# Designing a minibinder for prophage protein gp16

The target is the Mu-like prophage protein gp16 from Hyphomicrobiales. The binding site centers on a helix near its N-terminus, together with neighboring loops and helices.

The target sequence is: MSHPAMLAKIHIAKKELGLQDAEYRALLQRVGKVASAKDLSEKAAIAVIDEFKRLGWQPRESTRPPAERAETRKIYALWGALHAGPLDRDALRAWVLGRFQVAAPEFLKPLQAREAIEQLKAWQKRLLAERSPR

The starting binder, a helical protein of 72 residues, is: MSDELIRLIYLVVRAFEDFLRARGAGDDTARRKAALERTVANWAKAAAKQPPDPENDEIMDLLNRLLRIADQ

The predicted pose of the binder on its target:
Amino acid sequence: MSHPAMLAKIHIAKKELGLQDAEYRALLQRVGKVASAKDLSEKAAIAVIDEFKRLGWQPRESTRPPAERAETRKIYALWGALHAGPLDRDALRAWVLGRFQVAAPEFLKPLQAREAIEQLKAWQKRLLAERSPR
Amino acid sequence: MSDELIRLIYLVVRAFEDFLRARGAGDDTARRKAALERTVANWAKAAAKQPPDPENDEIMDLLNRLLRIADQ
């Protein structure tokens, strides 16, 4: 694969993993030893792409977004129910990364997704019990 | 960058890889080169509707580099 095509894929991966600019730049510095993607060597670009794949990025063959699994929708719904106000996707992503070492709920394997759902349900049950009037 | 711009980058990369595969196999590439040119133009048109963004300028440069490789 040519070097410009790799750099184009790096821009895609940043967006598909949902990386904030600070997270993305830290990854470029840690893995690619550069401040900007345009400065990546071919070898460094390969290393950055491999790190994105470790974080859960899977390049799509189709131009359509993959269908969102029912488990993934349920995780977002449970997270929203736990937190009054706008859905905080960054906090959910951090929670998923810390527990399952993938960048977002979309990247959980089926068993991991079921485990995440059970943990979120247990959390919700605890919060509702704490807030129930006597 | 919008989901439309991301989808269009995927189309460009796929058209480029299809072109390279055909060239490596010794097949006719004219249709695939035209498809690549069309996908780059589609991305550029969509990006022009967005406010100025240095990331989109960087991507445009990368896509033009793909076109130059296809001209070799």

Every structure and binding change described here comes from computation, and none has been measured. Each mutant is made from the baseline, meaning the best design so far, and is compared with it.

## Along the target's N-terminal helix

In binder helix 1, Tyr10 rests against target Ile12, Glu16 and Arg60 and hydrogen-bonds to Glu16. Is the Y10D mutant predicted to be the better binder?

No, it is predicted to be worse, and the starting design remains the baseline. No reliable bound structure emerges, but aspartate is plausibly too short to cover the surface that the ring reaches.

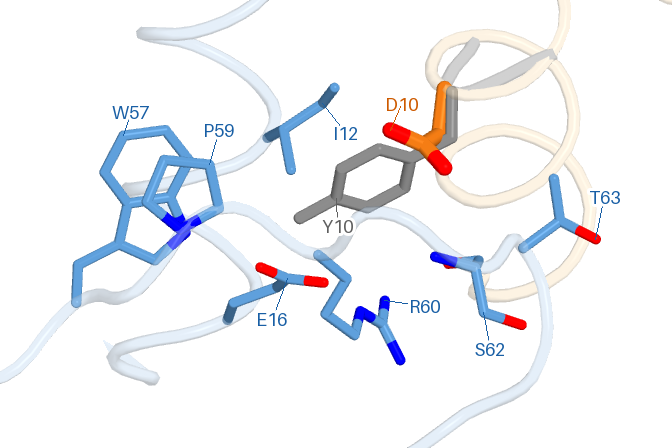
Y10D is overlaid on the earlier pose near target Ile12, Glu16 and Arg60, with the old side chain gray, the new one orange and target residues blue. These views use one predicted model apiece and draw its polar contacts as dashes; the text follows the consensus of the predictions, so the two can differ.

Next door, binder Ile9 leans on target Ile12. Is I9L likely to hurt the interaction?

No, it is predicted to help, and I9L enters the baseline. Leu9 still meets target Ile12, and binder Val13 now contacts target Lys9. Moving the branch point away from the backbone may let the helices fit more closely.

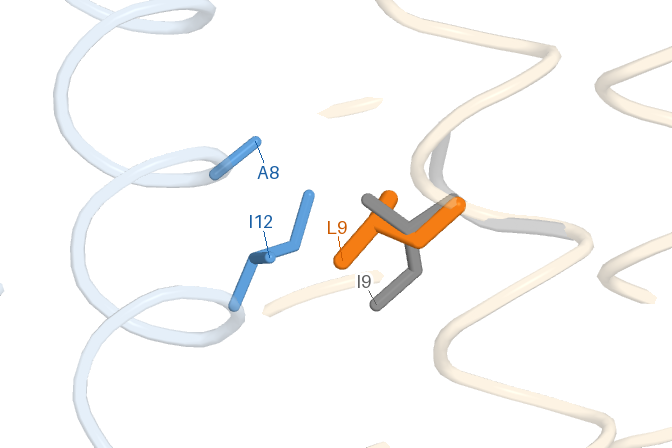
I9L is shown beside target Ala8 and Ile12.

In binder helix 3, Glu58 only grazes target His11, Ser36 and Lys38. Does E58M strengthen, weaken or preserve binding?

It weakens predicted binding and is dropped. Met58 settles against target His11, but binder Glu55 and Ile59 lose their contacts with that ring, including Glu55's hydrogen bond. The methionine appears to gain its contact at its neighbors' expense.

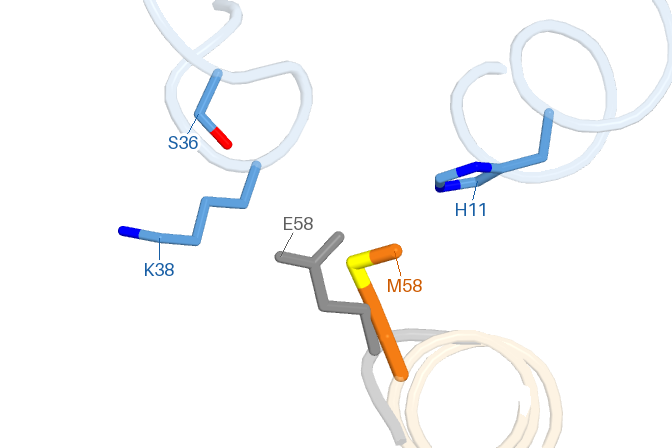
E58M is shown with target His11, Ser36 and Lys38.

Back in helix 1, binder Glu17 forms a salt bridge with target Lys9. Is E17V an upgrade over the baseline?

No, it is a large predicted downgrade, so Glu17 stays. The mutant cannot be placed on the target with confidence. Valine has no charge to offer the lysine and is less suited to a helix, and either could contribute.

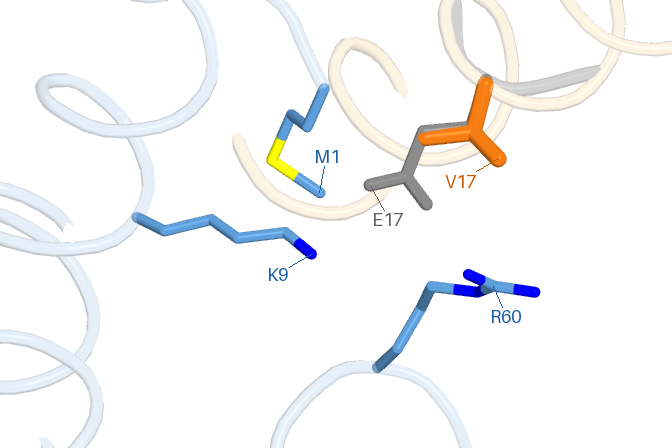
E17V is overlaid on the earlier pose near target Met1, Lys9 and Arg60.

## The target's Arg60 loop and the rim of the site

Binder Arg14, also in helix 1, has no consistent contact with the target. Which word fits the binding of R14F, stronger or weaker?

Stronger, according to the prediction, and R14F is carried forward. Phe14 lies against target Glu61 and Ser62. The ring probably gives this loop a broad surface to rest on, and removing a positive charge near target Arg60 may also help.

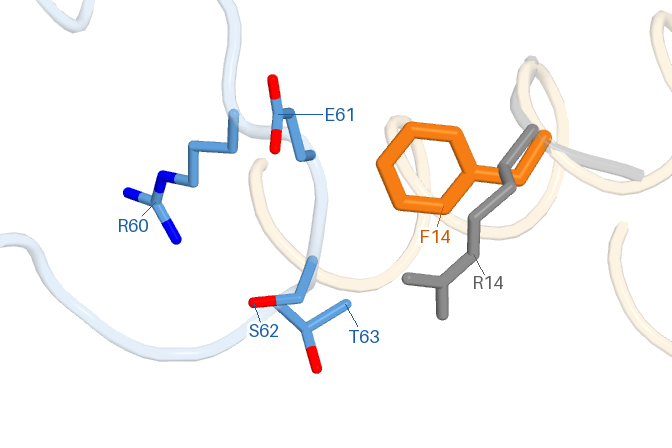
R14F is shown beside target Arg60, Glu61, Ser62 and Thr63.

Binder Glu55 in helix 3 touches and hydrogen-bonds to target His11, and forms a salt bridge with target Lys15. Would one expect E55T to bind less well than the baseline?

No, comparable binding is expected, and the baseline keeps Glu55. Thr55 merely brushes target His11, which suggests that the glutamate's polar bonds add little net benefit, perhaps because water competes for them.

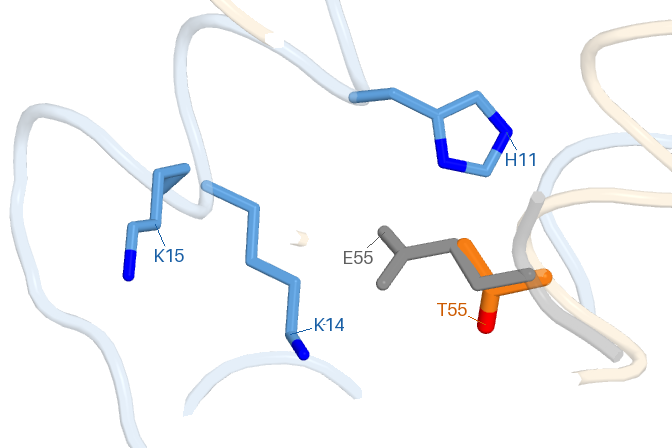
E55T is shown with target His11, Lys14 and Lys15.

Binder Phe16 in helix 1 covers target Ser2 and Ala5. Is F16K predicted to make a better binder?

No, it is predicted to be far worse and is set aside. Lys16 hardly reaches target Ser2. Although binder Leu9 gains a contact with target Ala8, binder Leu62 and Leu66 both lose target Pro4. The ring seems to support a nonpolar cluster involving both binder helices.

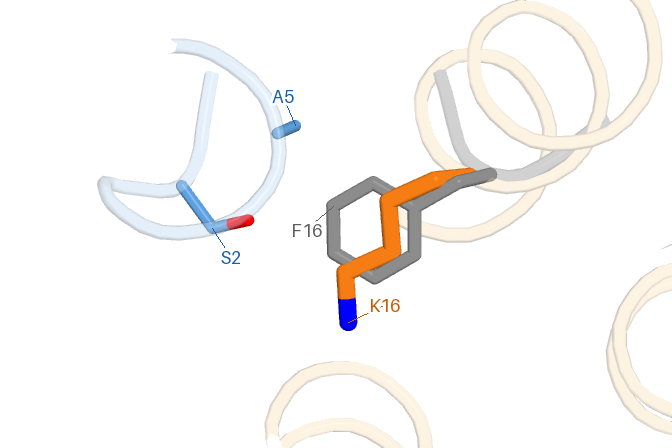
F16K is shown next to target Ser2 and Ala5.

## The helix face from target Pro4 to Lys15

Binder Leu62 in helix 3 sits against target Pro4 and Leu7. Is L62K likely to harm the interaction?

Yes, the predicted harm is severe, and the baseline is unchanged. There is no dependable model of this complex. A likely cause is the cost of taking a charged group out of water and pressing it against nonpolar side chains.

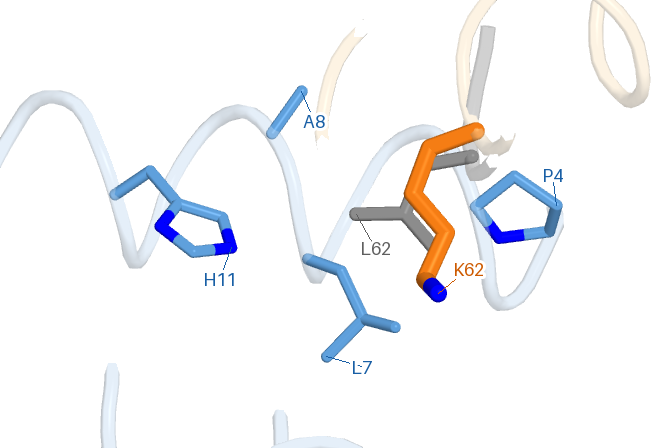
L62K is shown among target Pro4, Leu7, Ala8 and His11.

Binder Glu55 still pairs with target His11 and Lys15. What is the best estimate for E55R: does it strengthen, weaken or preserve binding?

It greatly weakens computed binding, so it is not kept, and no trustworthy bound arrangement is found. Since threonine is tolerated here, losing the salt bridge is unlikely to be the whole cause. More probably, the long, positive arginine is crowded or repelled near target Lys14 and Lys15.

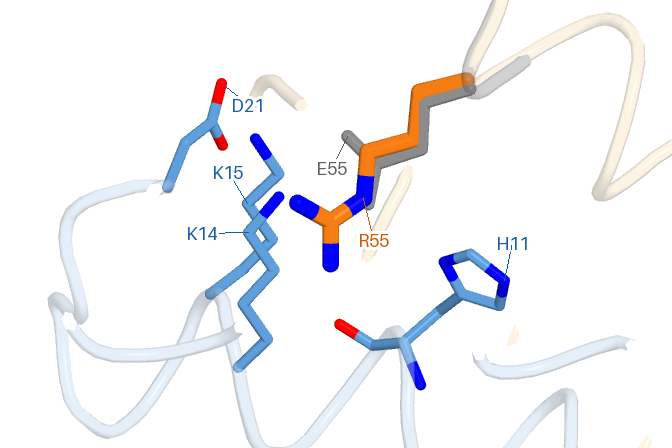
E55R is overlaid on the earlier pose near target His11, Lys14, Lys15 and Asp21.

Binder Leu9 rests on target Ile12. Is L9K a step up from the baseline?

No, it is a large predicted step down, and Leu9 stays. The binder's placement becomes uncertain. Together with the comparison of isoleucine and leucine, this suggests a snug, nonpolar spot that is sensitive to shape and ill suited to a charge.

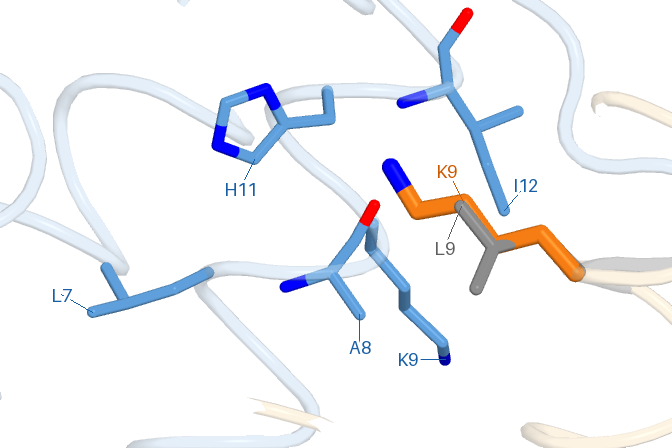
L9K is overlaid on the earlier pose near target Ala8, Lys9 and Ile12.

Binder Arg65 in helix 3 lies against target Pro4. Is binding stronger or weaker with R65K?

Neither, as the prediction is about equal, and the baseline retains Arg65. Lys65 keeps the contact with target Pro4, presumably because both side chains offer a hydrocarbon stem with a positive tip.

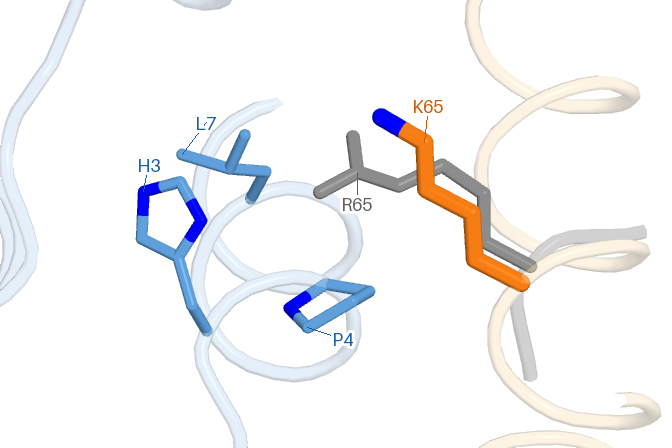
R65K is shown with target His3, Pro4 and Leu7.

## Around target His11 and Arg60

In the current baseline, binder Glu58 presses against target His11. Would one anticipate poorer binding from E58L?

Yes, weaker binding is predicted, so Glu58 remains. Leu58 finds no lasting contact, and binder Glu55 loses its packing against target His11. As with methionine, a nonpolar replacement appears to unsettle this polar patch, where target Lys38 may favor an acid.

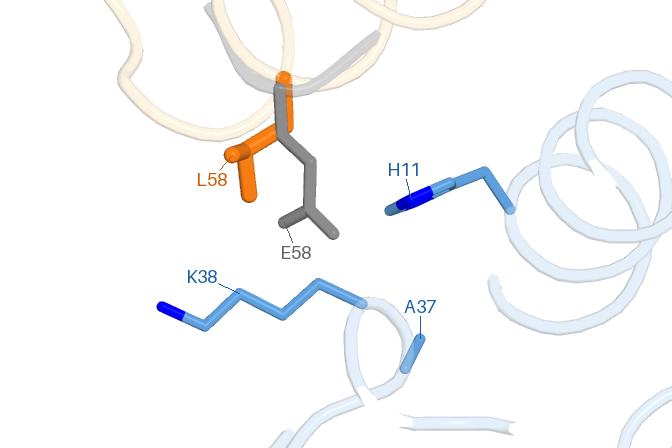
E58L is shown with target His11, Ala37 and Lys38.

Binder Tyr10 contacts target Ile12, Glu16 and Arg60, and by now hydrogen-bonds to both Glu16 and the Arg60 backbone. Is Y10E predicted to be the better binder?

No, it is predicted to be comparable, and Tyr10 is retained. Glu10 touches target Ile12, Arg60 and Pro66 and forms a salt bridge with Arg60, but sits near the like charge of target Glu16. Binder Phe14 trades target Glu61 for Arg64, Pro65 and Pro66, while binder Leu11 loses target Thr63. Gains and losses seem to cancel, and glutamate's extra reach may explain why it is tolerated where aspartate is not.

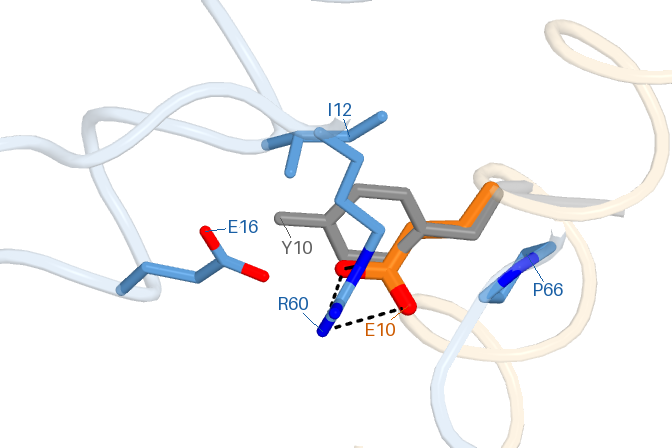
Y10E is shown near target Ile12, Glu16, Arg60 and Pro66, with the old binder overlaid on the new pose.

Binder Glu58 and Arg65 contact target His11 and Pro4, respectively. Are E58Q and R65L together likely to hurt the interaction?

Yes, they are predicted to hurt it, and neither is kept. Gln58 only skims target His11, Leu65 maintains contact with target Pro4, and binder Leu11 loses target Thr63. Losing the acid at position 58 may matter, but the effects of the two replacements cannot be separated.

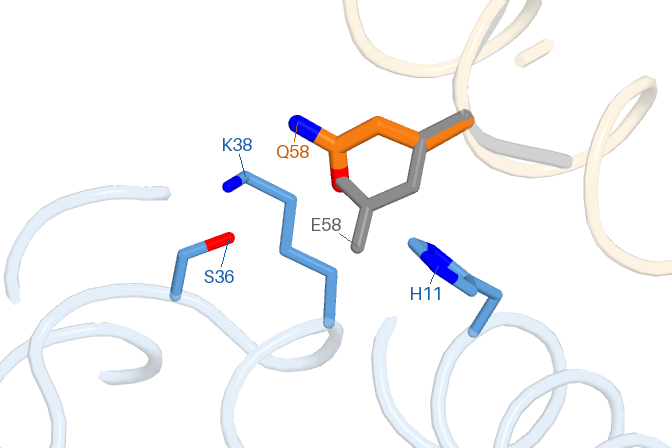
E58Q is shown near target His11, Ser36 and Lys38, with the old binder overlaid on the new pose.

Binder Phe14 lies on target Glu61 and Ser62, while binder Glu55 engages target His11 and Lys15. Does combining F14E with E55A strengthen, weaken or preserve binding?

It sharply weakens predicted binding, and the baseline stands. Glu14 makes only glancing contact with the loop, Ala55 has no stable partner, and binder Tyr10 loses its hydrogen bond to the backbone of target Arg60. Loosening both helices at once may explain the drop, though each replacement's share is unknown.

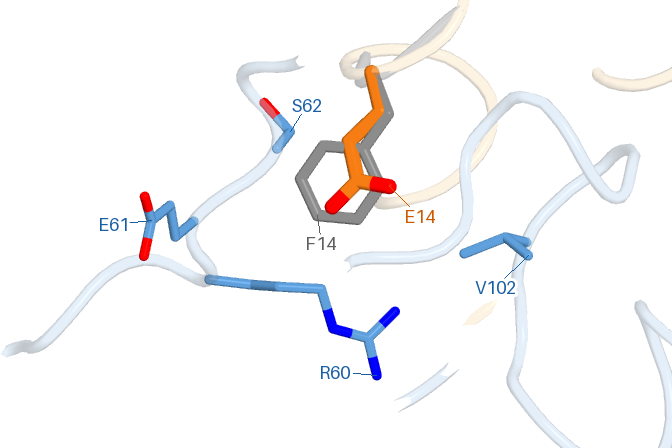
F14E is shown near target Arg60, Glu61 and Ser62, with the old binder overlaid on the new pose.

Binder Glu58 still meets target His11, and binder Arg65 meets target Pro4. Is E58W with R65I an upgrade?

No, the pair is a large predicted downgrade and is discarded. No convincing complex is available to explain why. Tryptophan may crowd the polar patch and branched isoleucine may strain helix 3, but neither can be singled out.

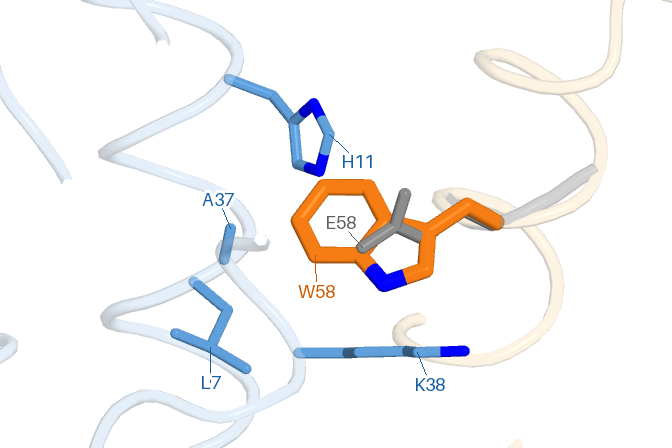
E58W is overlaid on the earlier pose near target Leu7, His11, Ala37 and Lys38.

## The start of binder helix 1 and the middle of helix 3

Binder Arg7 touches target Thr63, and binder Leu62 touches target Pro4 and Leu7. With R7Q and L62I together, is binding stronger or weaker?

Stronger, as modelled, and both replacements join the baseline. Gln7 contacts target Val102, Ala103 and Phe107 and hydrogen-bonds to the Ala103 backbone. Ile62 keeps target Pro4 and Leu7 and adds Ala8. Binder Glu4 and Leu8 also reach target Ala103, while binder Leu11 switches from target Thr63 to Glu106. The benefit could come from this additional patch, from a closer nonpolar fit at position 62, or from both.

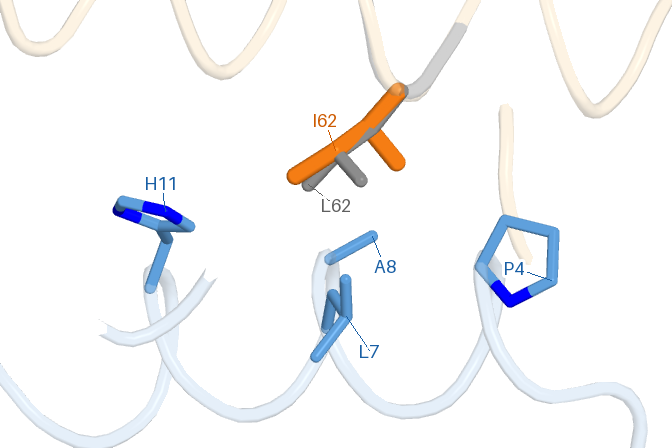
L62I is shown near target Pro4, Leu7, Ala8 and His11, with the old binder overlaid on the new pose.

Binder Ile6 in helix 1 rests against target Lys15. Would one expect I6L to bind less well than the baseline?

No, better binding is expected, and I6L is kept. Leu6 spans target Ile12, Lys15 and Glu16. That lysine gains a backbone hydrogen bond with binder Met1 and a salt bridge with binder Asp3, giving up its bridge to binder Glu55. Binder Glu4 loses target Ala103. Leucine's shape probably seats the start of helix 1 better against the target.

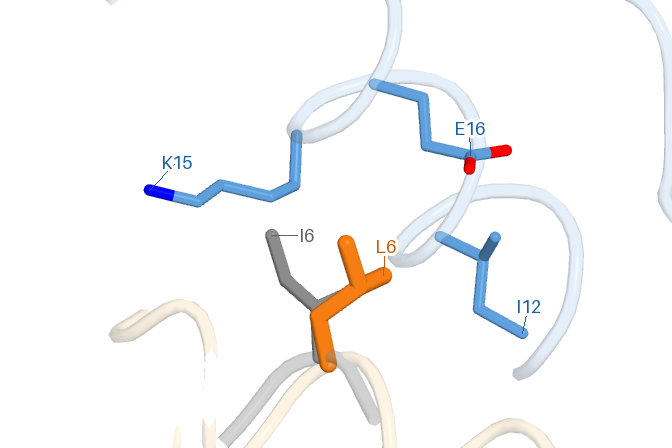
I6L is shown beside target Ile12, Lys15 and Glu16.

## The whole interface

The best design of the series carries I6L, R7Q, I9L, R14F and L62I. It is predicted to bind far better than the start, and its interface is modelled with confidence.

Its sequence is: MSDELLQLLYLVVFAFEDFLRARGAGDDTARRKAALERTVANWAKAAAKQPPDPENDEIMDILNRLLRIADQ

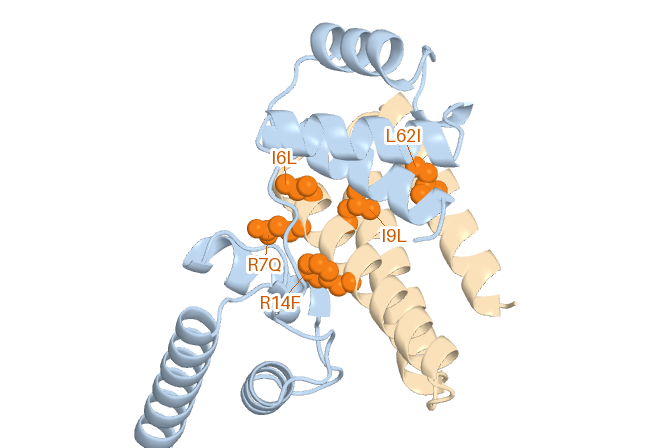
The final complex shows the target in pale blue and the binder in pale orange, with side chains that differ from the start as orange spheres.

The predictions favor a well-fitted nonpolar surface along the target's N-terminal helix. On the binder, this means leucines at positions 6 and 9 against target Ile12, phenylalanine at 16 over target Ser2 and Ala5, and an aliphatic side chain at 62 against target Pro4 and Leu7. The target's Arg60 loop favors phenylalanine at binder position 14 and a side chain with enough reach at 10, such as tyrosine or glutamate. Binder Gln7 and Ile62 are favored as a pair.

Around that core, the predictions favor binder Glu17 opposite target Lys9 and binder Glu58 beside target His11 and Lys38. Binder position 55 accepts glutamate or threonine, and 65 accepts arginine or lysine. The binder replacements to avoid, by these predictions, are lysine at 9, 16 or 62, arginine at 55, aspartate at 10, valine at 17 and nonpolar side chains at 58.